Scientist: The site on this bacterial Fe-S oxidoreductase mixes carboxylates with aromatic rings. How can a 66-residue minibinder satisfy both?

The target is MGTRGLMSKPFWHEGIRFECQGTGRCCTARGQYGYVYVTLEDRRHLAAALHMRTSDFTRKYCRLEIGDEDGDYFLRYPDRDCEFLDGACCSVYVARPTQCRTWPFWPENMNLRVWRQEVLPFCEGVGKGRLYSAEEIAALVAKSR

The starting binder is NVLDQMSRQTRKQFKAIVRQARREGARSSEDIEEAFQLFMRATGRGFSPEMYEEARRLMRRRIRAQ

Predicted structure:
Amino acid sequence: MGTRGLMSKPFWHEGIRFECQGTGRCCTARGQYGYVYVTLEDRRHLAAALHMRTSDFTRKYCRLEIGDEDGDYFLRYPDRDCEFLDGACCSVYVARPTQCRTWPFWPENMNLRVWRQEVLPFCEGVGKGRLYSAEEIAALVAKSR
Amino acid sequence: NVLDQMSRQTRKQFKAIVRQARREGARSSEDIEEAFQLFMRATGRGFSPEMYEEARRLMRRRIRAQ
Repeated sequence: MGTRGLMSKPFWHEGIRFECQGTGRCCTARGQYGYVYVTLEDRRHLAAALHMRTSDFTRKYCRLEIGDEDGDYFLRYPDRDCEFLDGACCSVYVARPTQCRTWPFWPENMNLRVWRQEVLPFCEGVGKGRLYSAEEIAALVAKSR
Repeated sequence: NVLDQMSRQTRKQFKAIVRQARREGARSSEDIEEAFQLFMRATGRGFSPEMYEEARRLMRRRIRAQ
């Protein structure tokens, strides 16, 4: 027995198509606090993609935010384009940090008004490519927390 | 609280702005509104009206906390 239609359904209950269209908007400067944060696992993946030791990658490309409770590094200065923006494309796309990999499925985006007013105008990839099921979307939302 | 409704990076941006506002001695309504607008610009995204107001109230509370 399915549970479809039990209560109000989220707007993504039938899934959302998504495929990055290479617009580069995520990689351009977003002002004073627009950090791209990287976990240790993120840094390991990036370092591997660049054929570097993780410690060398961290030293070269990452900084610590003073007072950050989690001790996470950030990848780029918030007032600059991402170091890995190459034209309109991410040069390390396959090794993108979790923050970038889970876009657009962040918890704050999963409200229909926000989706229509903020996500769709920003990201041409929504509505294109393969279907992400509601279950997959929920997992990505959880991973982005 | 409203932070649990945010992605990890958005929570970190919120906390970073609160930390900086506290270091600068922000207390007035004008100081707090300026900090909140920096937060909204940093996310580059709108929140639902409910989430927006909850985040604003929380930021005010945290900046004014001893």

Colleague: Every structure and binding effect here is computed rather than measured. Mutations are always in the binder, and each variant is compared with the reference, the best design so far.

Scientist: Would arginine 19 to methionine, arginine 41 to isoleucine and arginine 45 to glutamine disrupt binding?

Colleague: Yes, predicted binding weakens. In helix 1, Met19 cannot keep arginine's salt bridge to target Glu65. Loop residue 45 leaves target Trp103 and Phe122 for Glu108, while position 41 stays peripheral.

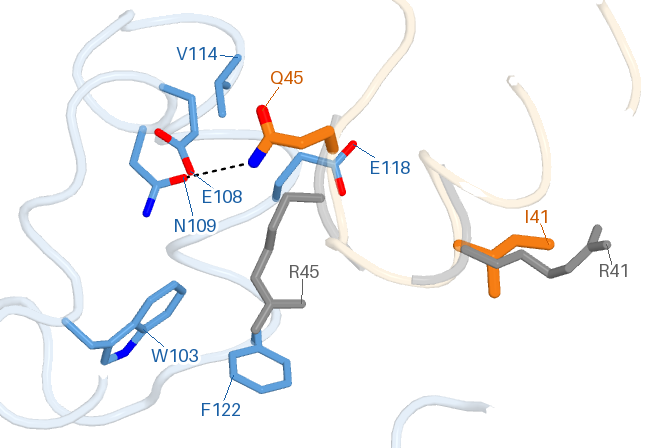
Arginine 45 to glutamine and arginine 41 to isoleucine near target Trp103 and Glu108, with old side chains gray, new ones orange and target residues blue. Only one of the repeated predictions is pictured each time, with dashes for its possible hydrogen bonds; the text follows the consensus of the predictions, so the two can differ.

Scientist: Do alanine 16 to arginine, aspartate 31 to glutamate and threonine 43 to isoleucine strengthen binding?

Colleague: Yes, predicted binding strengthens, making this the reference. Ala16 hardly reached the target, whereas arginine packs against its Tyr35. That plausibly helps, since neither helix 2 replacement makes steady contact, but no mutation is isolated.

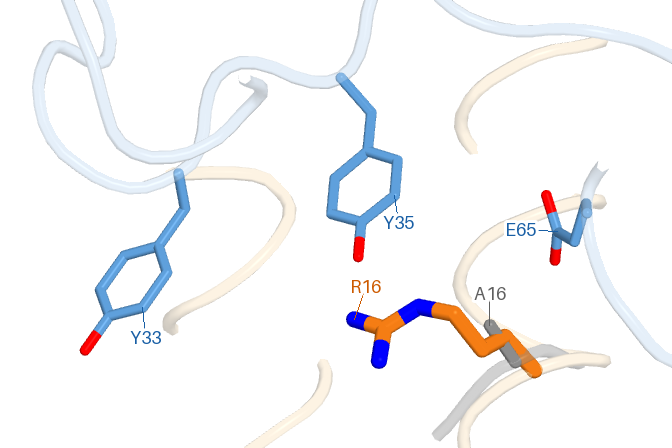
Alanine 16 to arginine, with target Tyr33, Tyr35 and Glu65.

Scientist: Are aspartate 4 to tryptophan, glutamine 5 to tyrosine and alanine 42 to isoleucine tolerated?

Colleague: Yes, with predicted affinity about unchanged, so the reference stays. Trp4 adds packing on target Arg145 and Ile42 on Tyr33, while Tyr5 remains marginal. Losses elsewhere may offset the gains.

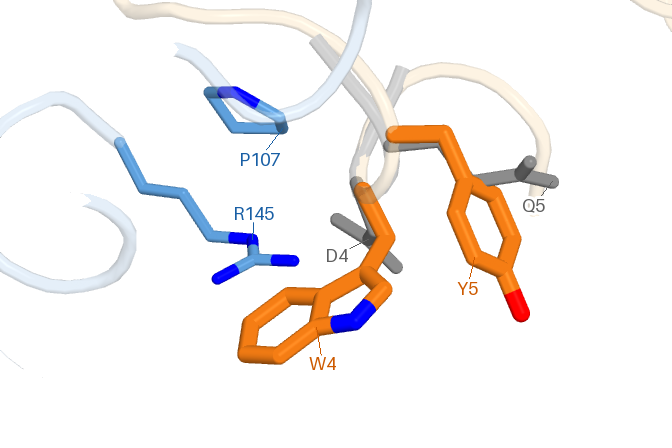
Glutamine 5 to tyrosine and aspartate 4 to tryptophan, with target Pro107 and Arg145.

Scientist: Would glutamate 34 to arginine, glycine 46 to arginine, methionine 51 to leucine and glutamate 54 to alanine disrupt binding?

Colleague: No, modelled binding improves, and all four enter the reference. Where glycine offered no side chain, loop residue Arg46 lies against target Trp103, Val114 and Glu118 and hydrogen-bonds to Asn109, making it the likeliest contributor. Residue 51 loosens from target Glu108; 34 and 54 make no steady contact.

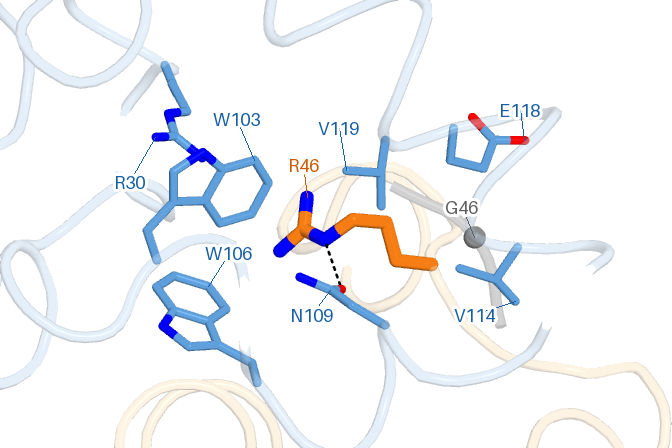
Glycine 46 to arginine, with target Trp103, Asn109, Val114 and Glu118.

Scientist: Do methionine 6 to phenylalanine, arginine 19 to serine and arginine 46 to methionine strengthen binding?

Colleague: No, predicted binding gets weaker. Ser19 loses the bridge to target Glu65. Met46 still packs on target Val114 and Glu118 but gives up Trp103 and Asn109, suggesting greasy length cannot replace arginine's polar tip. Position 6 stays marginal.

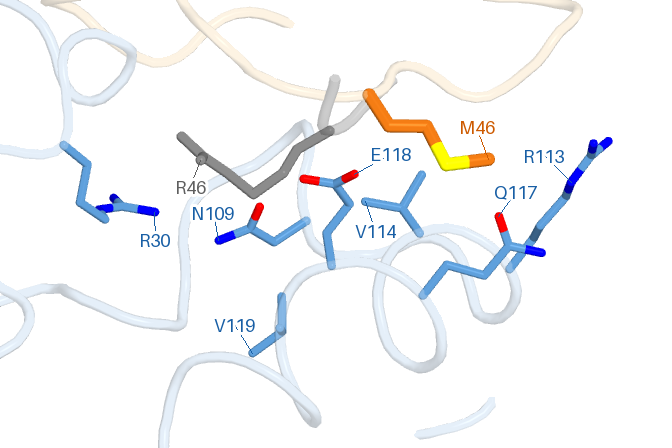
Arginine 46 to methionine, with target Asn109, Val114 and Glu118.

Scientist: Are arginine 16 to glutamate, arginine 23 to glutamine, leucine 38 to arginine and proline 49 to glutamate tolerated?

Colleague: No, predicted affinity falls. In this reference, Arg16 hydrogen-bonds to target Tyr35 and pairs with Glu65; glutamate instead puts like charges together. Glu49 loses proline's packing on target Arg113. Positions 23 and 38 offer little contact either way.

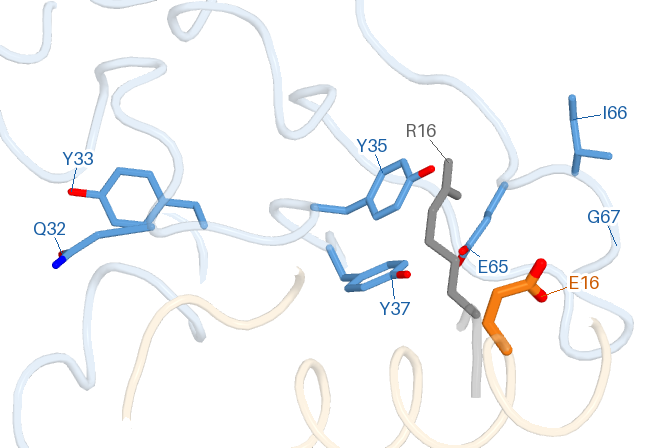
Arginine 16 to glutamate, with target Tyr35 and Glu65.

Scientist: Would threonine 10 to leucine, lysine 12 to glutamate, arginine 46 to glutamine and proline 49 to isoleucine disrupt binding?

Colleague: Yes, severely in the prediction, which finds no reliable placement. Leucine lacks the hydroxyl that Thr10 offers target Glu108, and Glu12 would face lysine's acidic partners, target Asp68, Asp70 and Asp72. The contacts of Arg46 and Pro49 are also at risk.

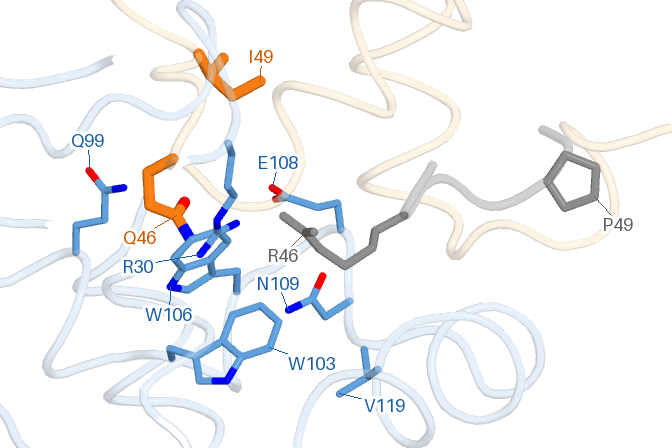
Arginine 46 to glutamine and proline 49 to isoleucine, overlaid on the reference pose near target Trp103 and Asn109.

Scientist: Do glycine 44 to aspartate, phenylalanine 47 to leucine and leucine 51 to proline strengthen binding?

Colleague: No, predicted binding is far weaker, and the binder shifts. Residue 47 stops packing on target Glu108, and Arg46 loses Trp103, Asn109 and Val114. Replacing a flexible loop glycine and putting proline in helix 3 may distort this region.

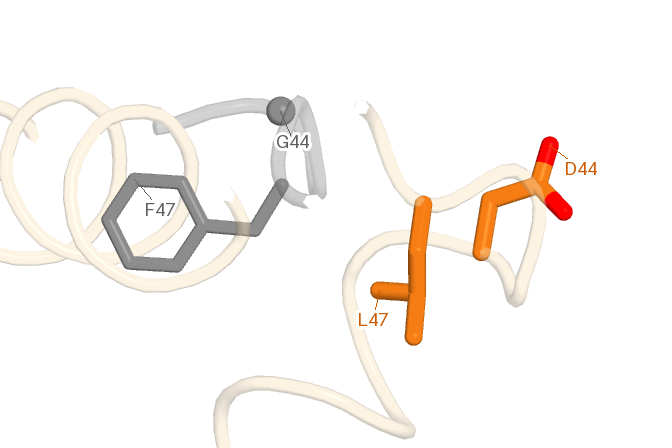
Phenylalanine 47 to leucine and glycine 44 to aspartate, with the reference overlaid on the variant's pose and no target residue close enough to draw.

Scientist: Are asparagine 1 to serine, arginine 8 to tyrosine, arginine 45 to histidine and arginine 46 to glycine tolerated?

Colleague: No, modelled affinity drops. Tyr8 gains a hydrogen bond to target Asp72, but Gly46 surrenders arginine's packing and its bond to target Asn109, probably the larger effect. Positions 1 and 45 make little contact.

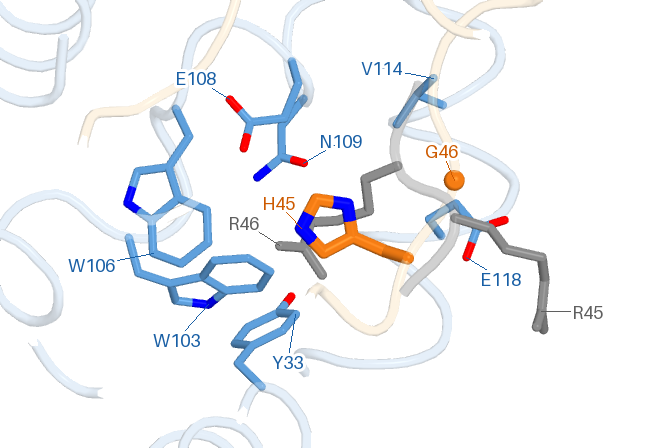
Arginine 46 to glycine and arginine 45 to histidine, with target Trp103, Asn109 and Glu118.

Scientist: Would methionine 6 to asparagine, serine 7 to aspartate, arginine 16 to tyrosine and isoleucine 17 to phenylalanine disrupt binding?

Colleague: Yes, predicted binding suffers greatly, with no dependable arrangement. Ser7 sits against target Trp106 and hydrogen-bonds to Glu108, which would likely repel aspartate. Tyr16 would also forfeit the salt bridge to target Glu65.

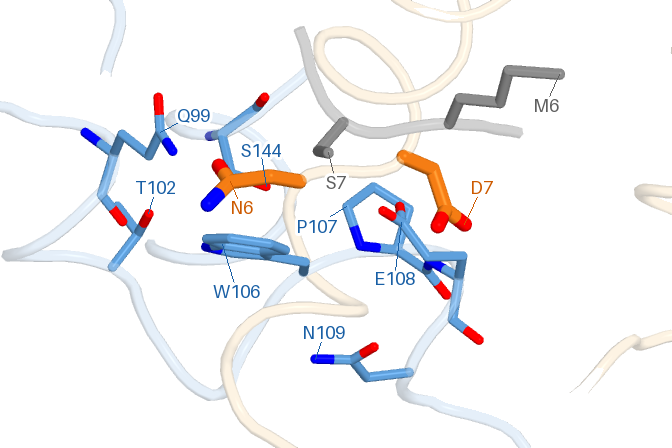
Serine 7 to aspartate and methionine 6 to asparagine, overlaid on the reference pose near target Trp106 and Glu108.

Scientist: Do arginine 16 to serine, phenylalanine 47 to methionine and serine 48 to histidine strengthen binding?

Colleague: No, computed binding is much weaker. Ser16 hydrogen-bonds to target Glu65 but loses the charge pairing and Tyr35. Met47 only grazes target Glu108, where the ring packed. His48 keeps serine's contact with target Asn111.

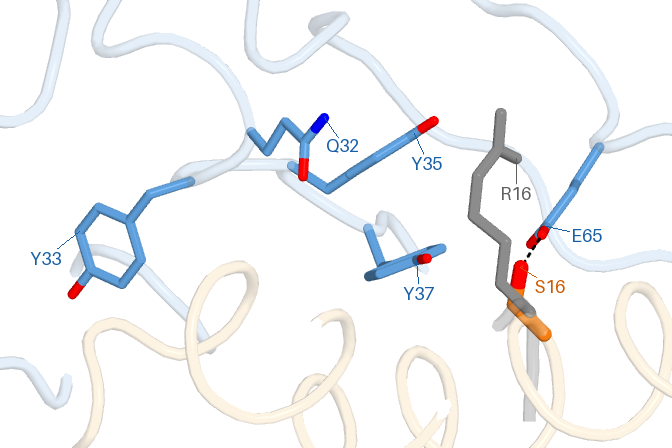
Arginine 16 to serine, with target Tyr35 and Glu65.

Scientist: Are arginine 8 to glutamine, lysine 12 to glutamate, isoleucine 17 to threonine and arginine 19 to tryptophan tolerated?

Colleague: No, predicted affinity falls sharply. Glu12 still touches target Tyr37 but loses the aspartate bridges, and Trp19 packs on target Ile66 and Gly67 without pairing with Glu65. Gln8 keeps its backbone bond to target Ser144; Thr17 stays clear. Packing apparently cannot replace charge here.

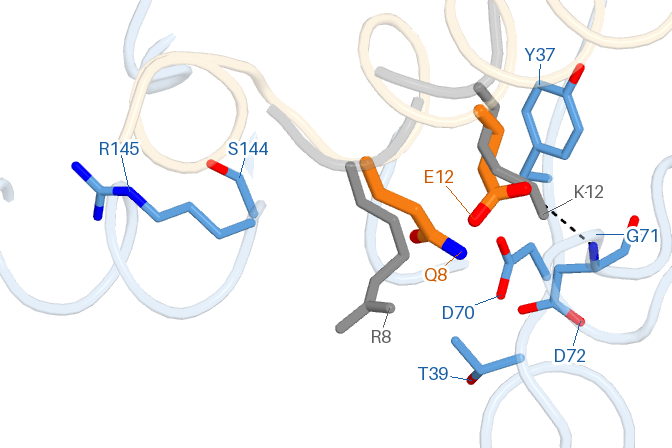
Lysine 12 to glutamate and arginine 8 to glutamine, with target Tyr37, Asp70 and Asp72.

Scientist: Would arginine 19 to methionine, leucine 38 to tryptophan and serine 48 to threonine disrupt binding?

Colleague: Yes, predicted binding is far worse. Met19 loses target Glu65, and Thr48 loses Asn111. Bulky Trp38 reaches target Gly31 and Gln32, perhaps causing the accompanying shift of the binder, in which Arg46 loses much of its grip.

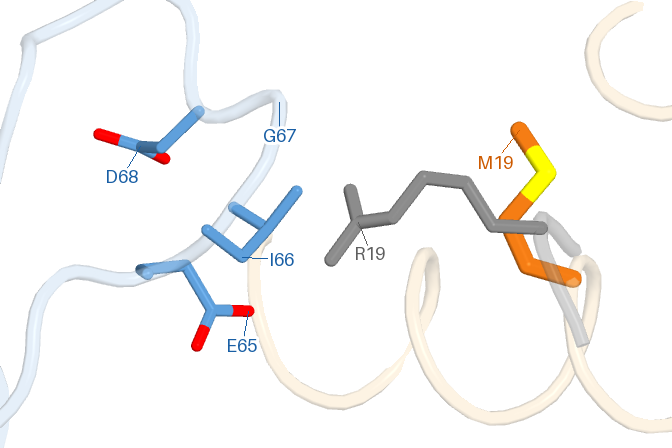
Arginine 19 to methionine, with target Glu65 and Gly67.

Scientist: Do glutamine 5 to arginine, glutamine 9 to glutamate, arginine 16 to alanine and arginine 45 to methionine strengthen binding?

Colleague: No, predicted binding is far weaker, and no convincing complex emerges. Gln9 nestles against target Tyr37, Gln99 and Trp106, where a charge may be costly, and alanine removes Arg16's reach to target Tyr35 and Glu65.

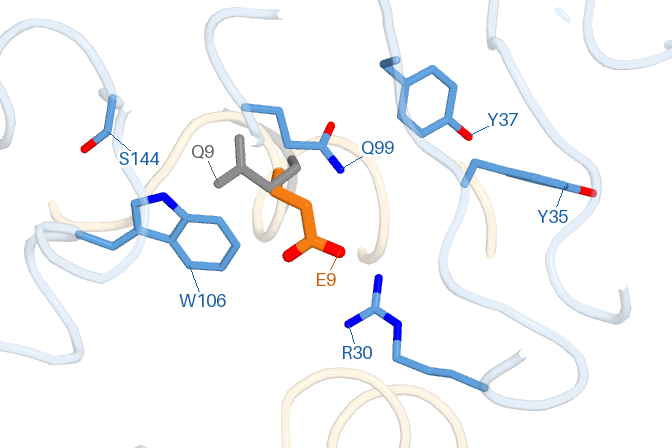
Glutamine 9 to glutamate, with target Tyr37, Gln99 and Trp106.

Scientist: Are arginine 16 to lysine, alanine 42 to aspartate and arginine 46 to glutamine tolerated?

Colleague: No, some predicted affinity is lost. Lys16 retains the hydrogen bond to target Tyr35 but not the Glu65 salt bridge. Asp42 leaves target Tyr33, and the shorter Gln46 packs only on Glu118.

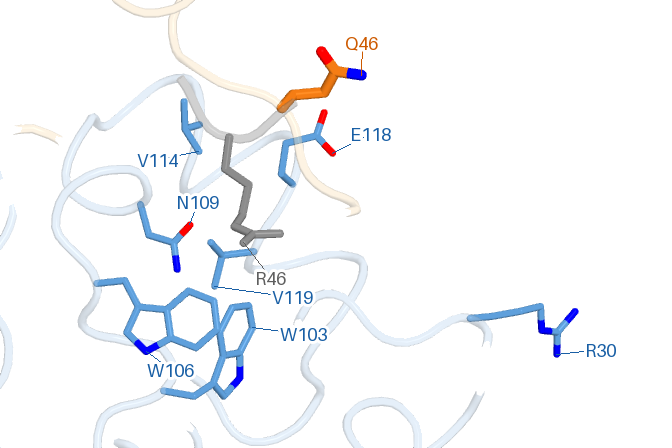
Arginine 46 to glutamine, with target Trp103, Asn109 and Glu118.

Scientist: Would leucine 38 to lysine, glycine 44 to lysine and phenylalanine 47 to glutamine disrupt binding?

Colleague: Yes, modelled binding deteriorates greatly. Neither lysine finds a firm partner, Gln47 merely brushes target Glu108, and Arg46 loses Trp103, Asn109 and Val114. Gly44 and Phe47 may together hold this loop in position.

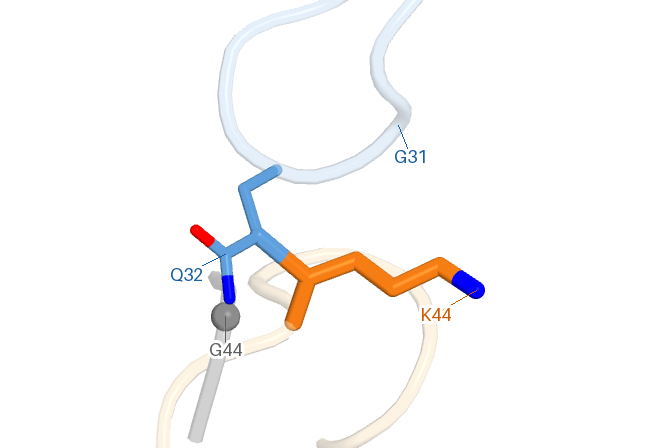
Glycine 44 to lysine, with target Gly31 and Gln32.

Scientist: Which design is best overall?

Colleague: The fourth variant, which retains the second's mutations and is predicted to bind far better than the start: NVLDQMSRQTRKQFKRIVRQARREGARSSEEIERAFQLFMRAIGRRFSPELYEAARRLMRRRIRAQ

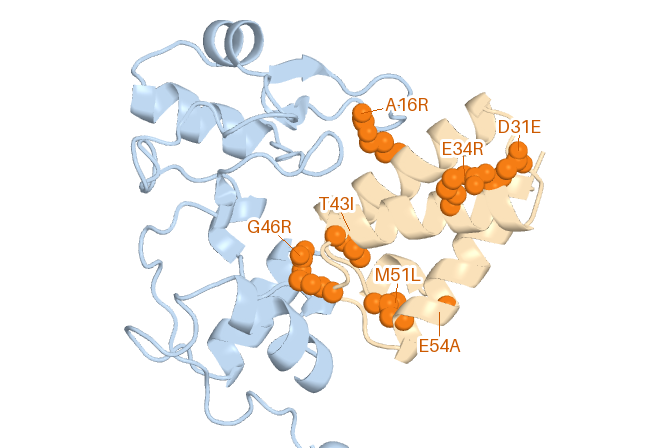
The final complex, with target pale blue, binder pale orange and side chains differing from the start as orange spheres.

Scientist: What does this target want?

Colleague: The predictions favor long, positive side chains along helix 1: Lys12 for the target's aspartates, Arg16 for its Tyr35 and Glu65, and Arg19 for Glu65. They favor neutral polar Ser7, Gln9 and Thr10 near target Trp106 and Glu108. In the loop, they favor Arg46 against target Trp103 and Asn109, supported by flexible Gly44, aromatic Phe47, small Ser48 and neighboring Pro49. They disfavor acids at 7, 9, 12 or 16, uncharged replacements for those arginines, and changes likely to reshape the loop. Because mutations come in groups, each individual preference remains an inference.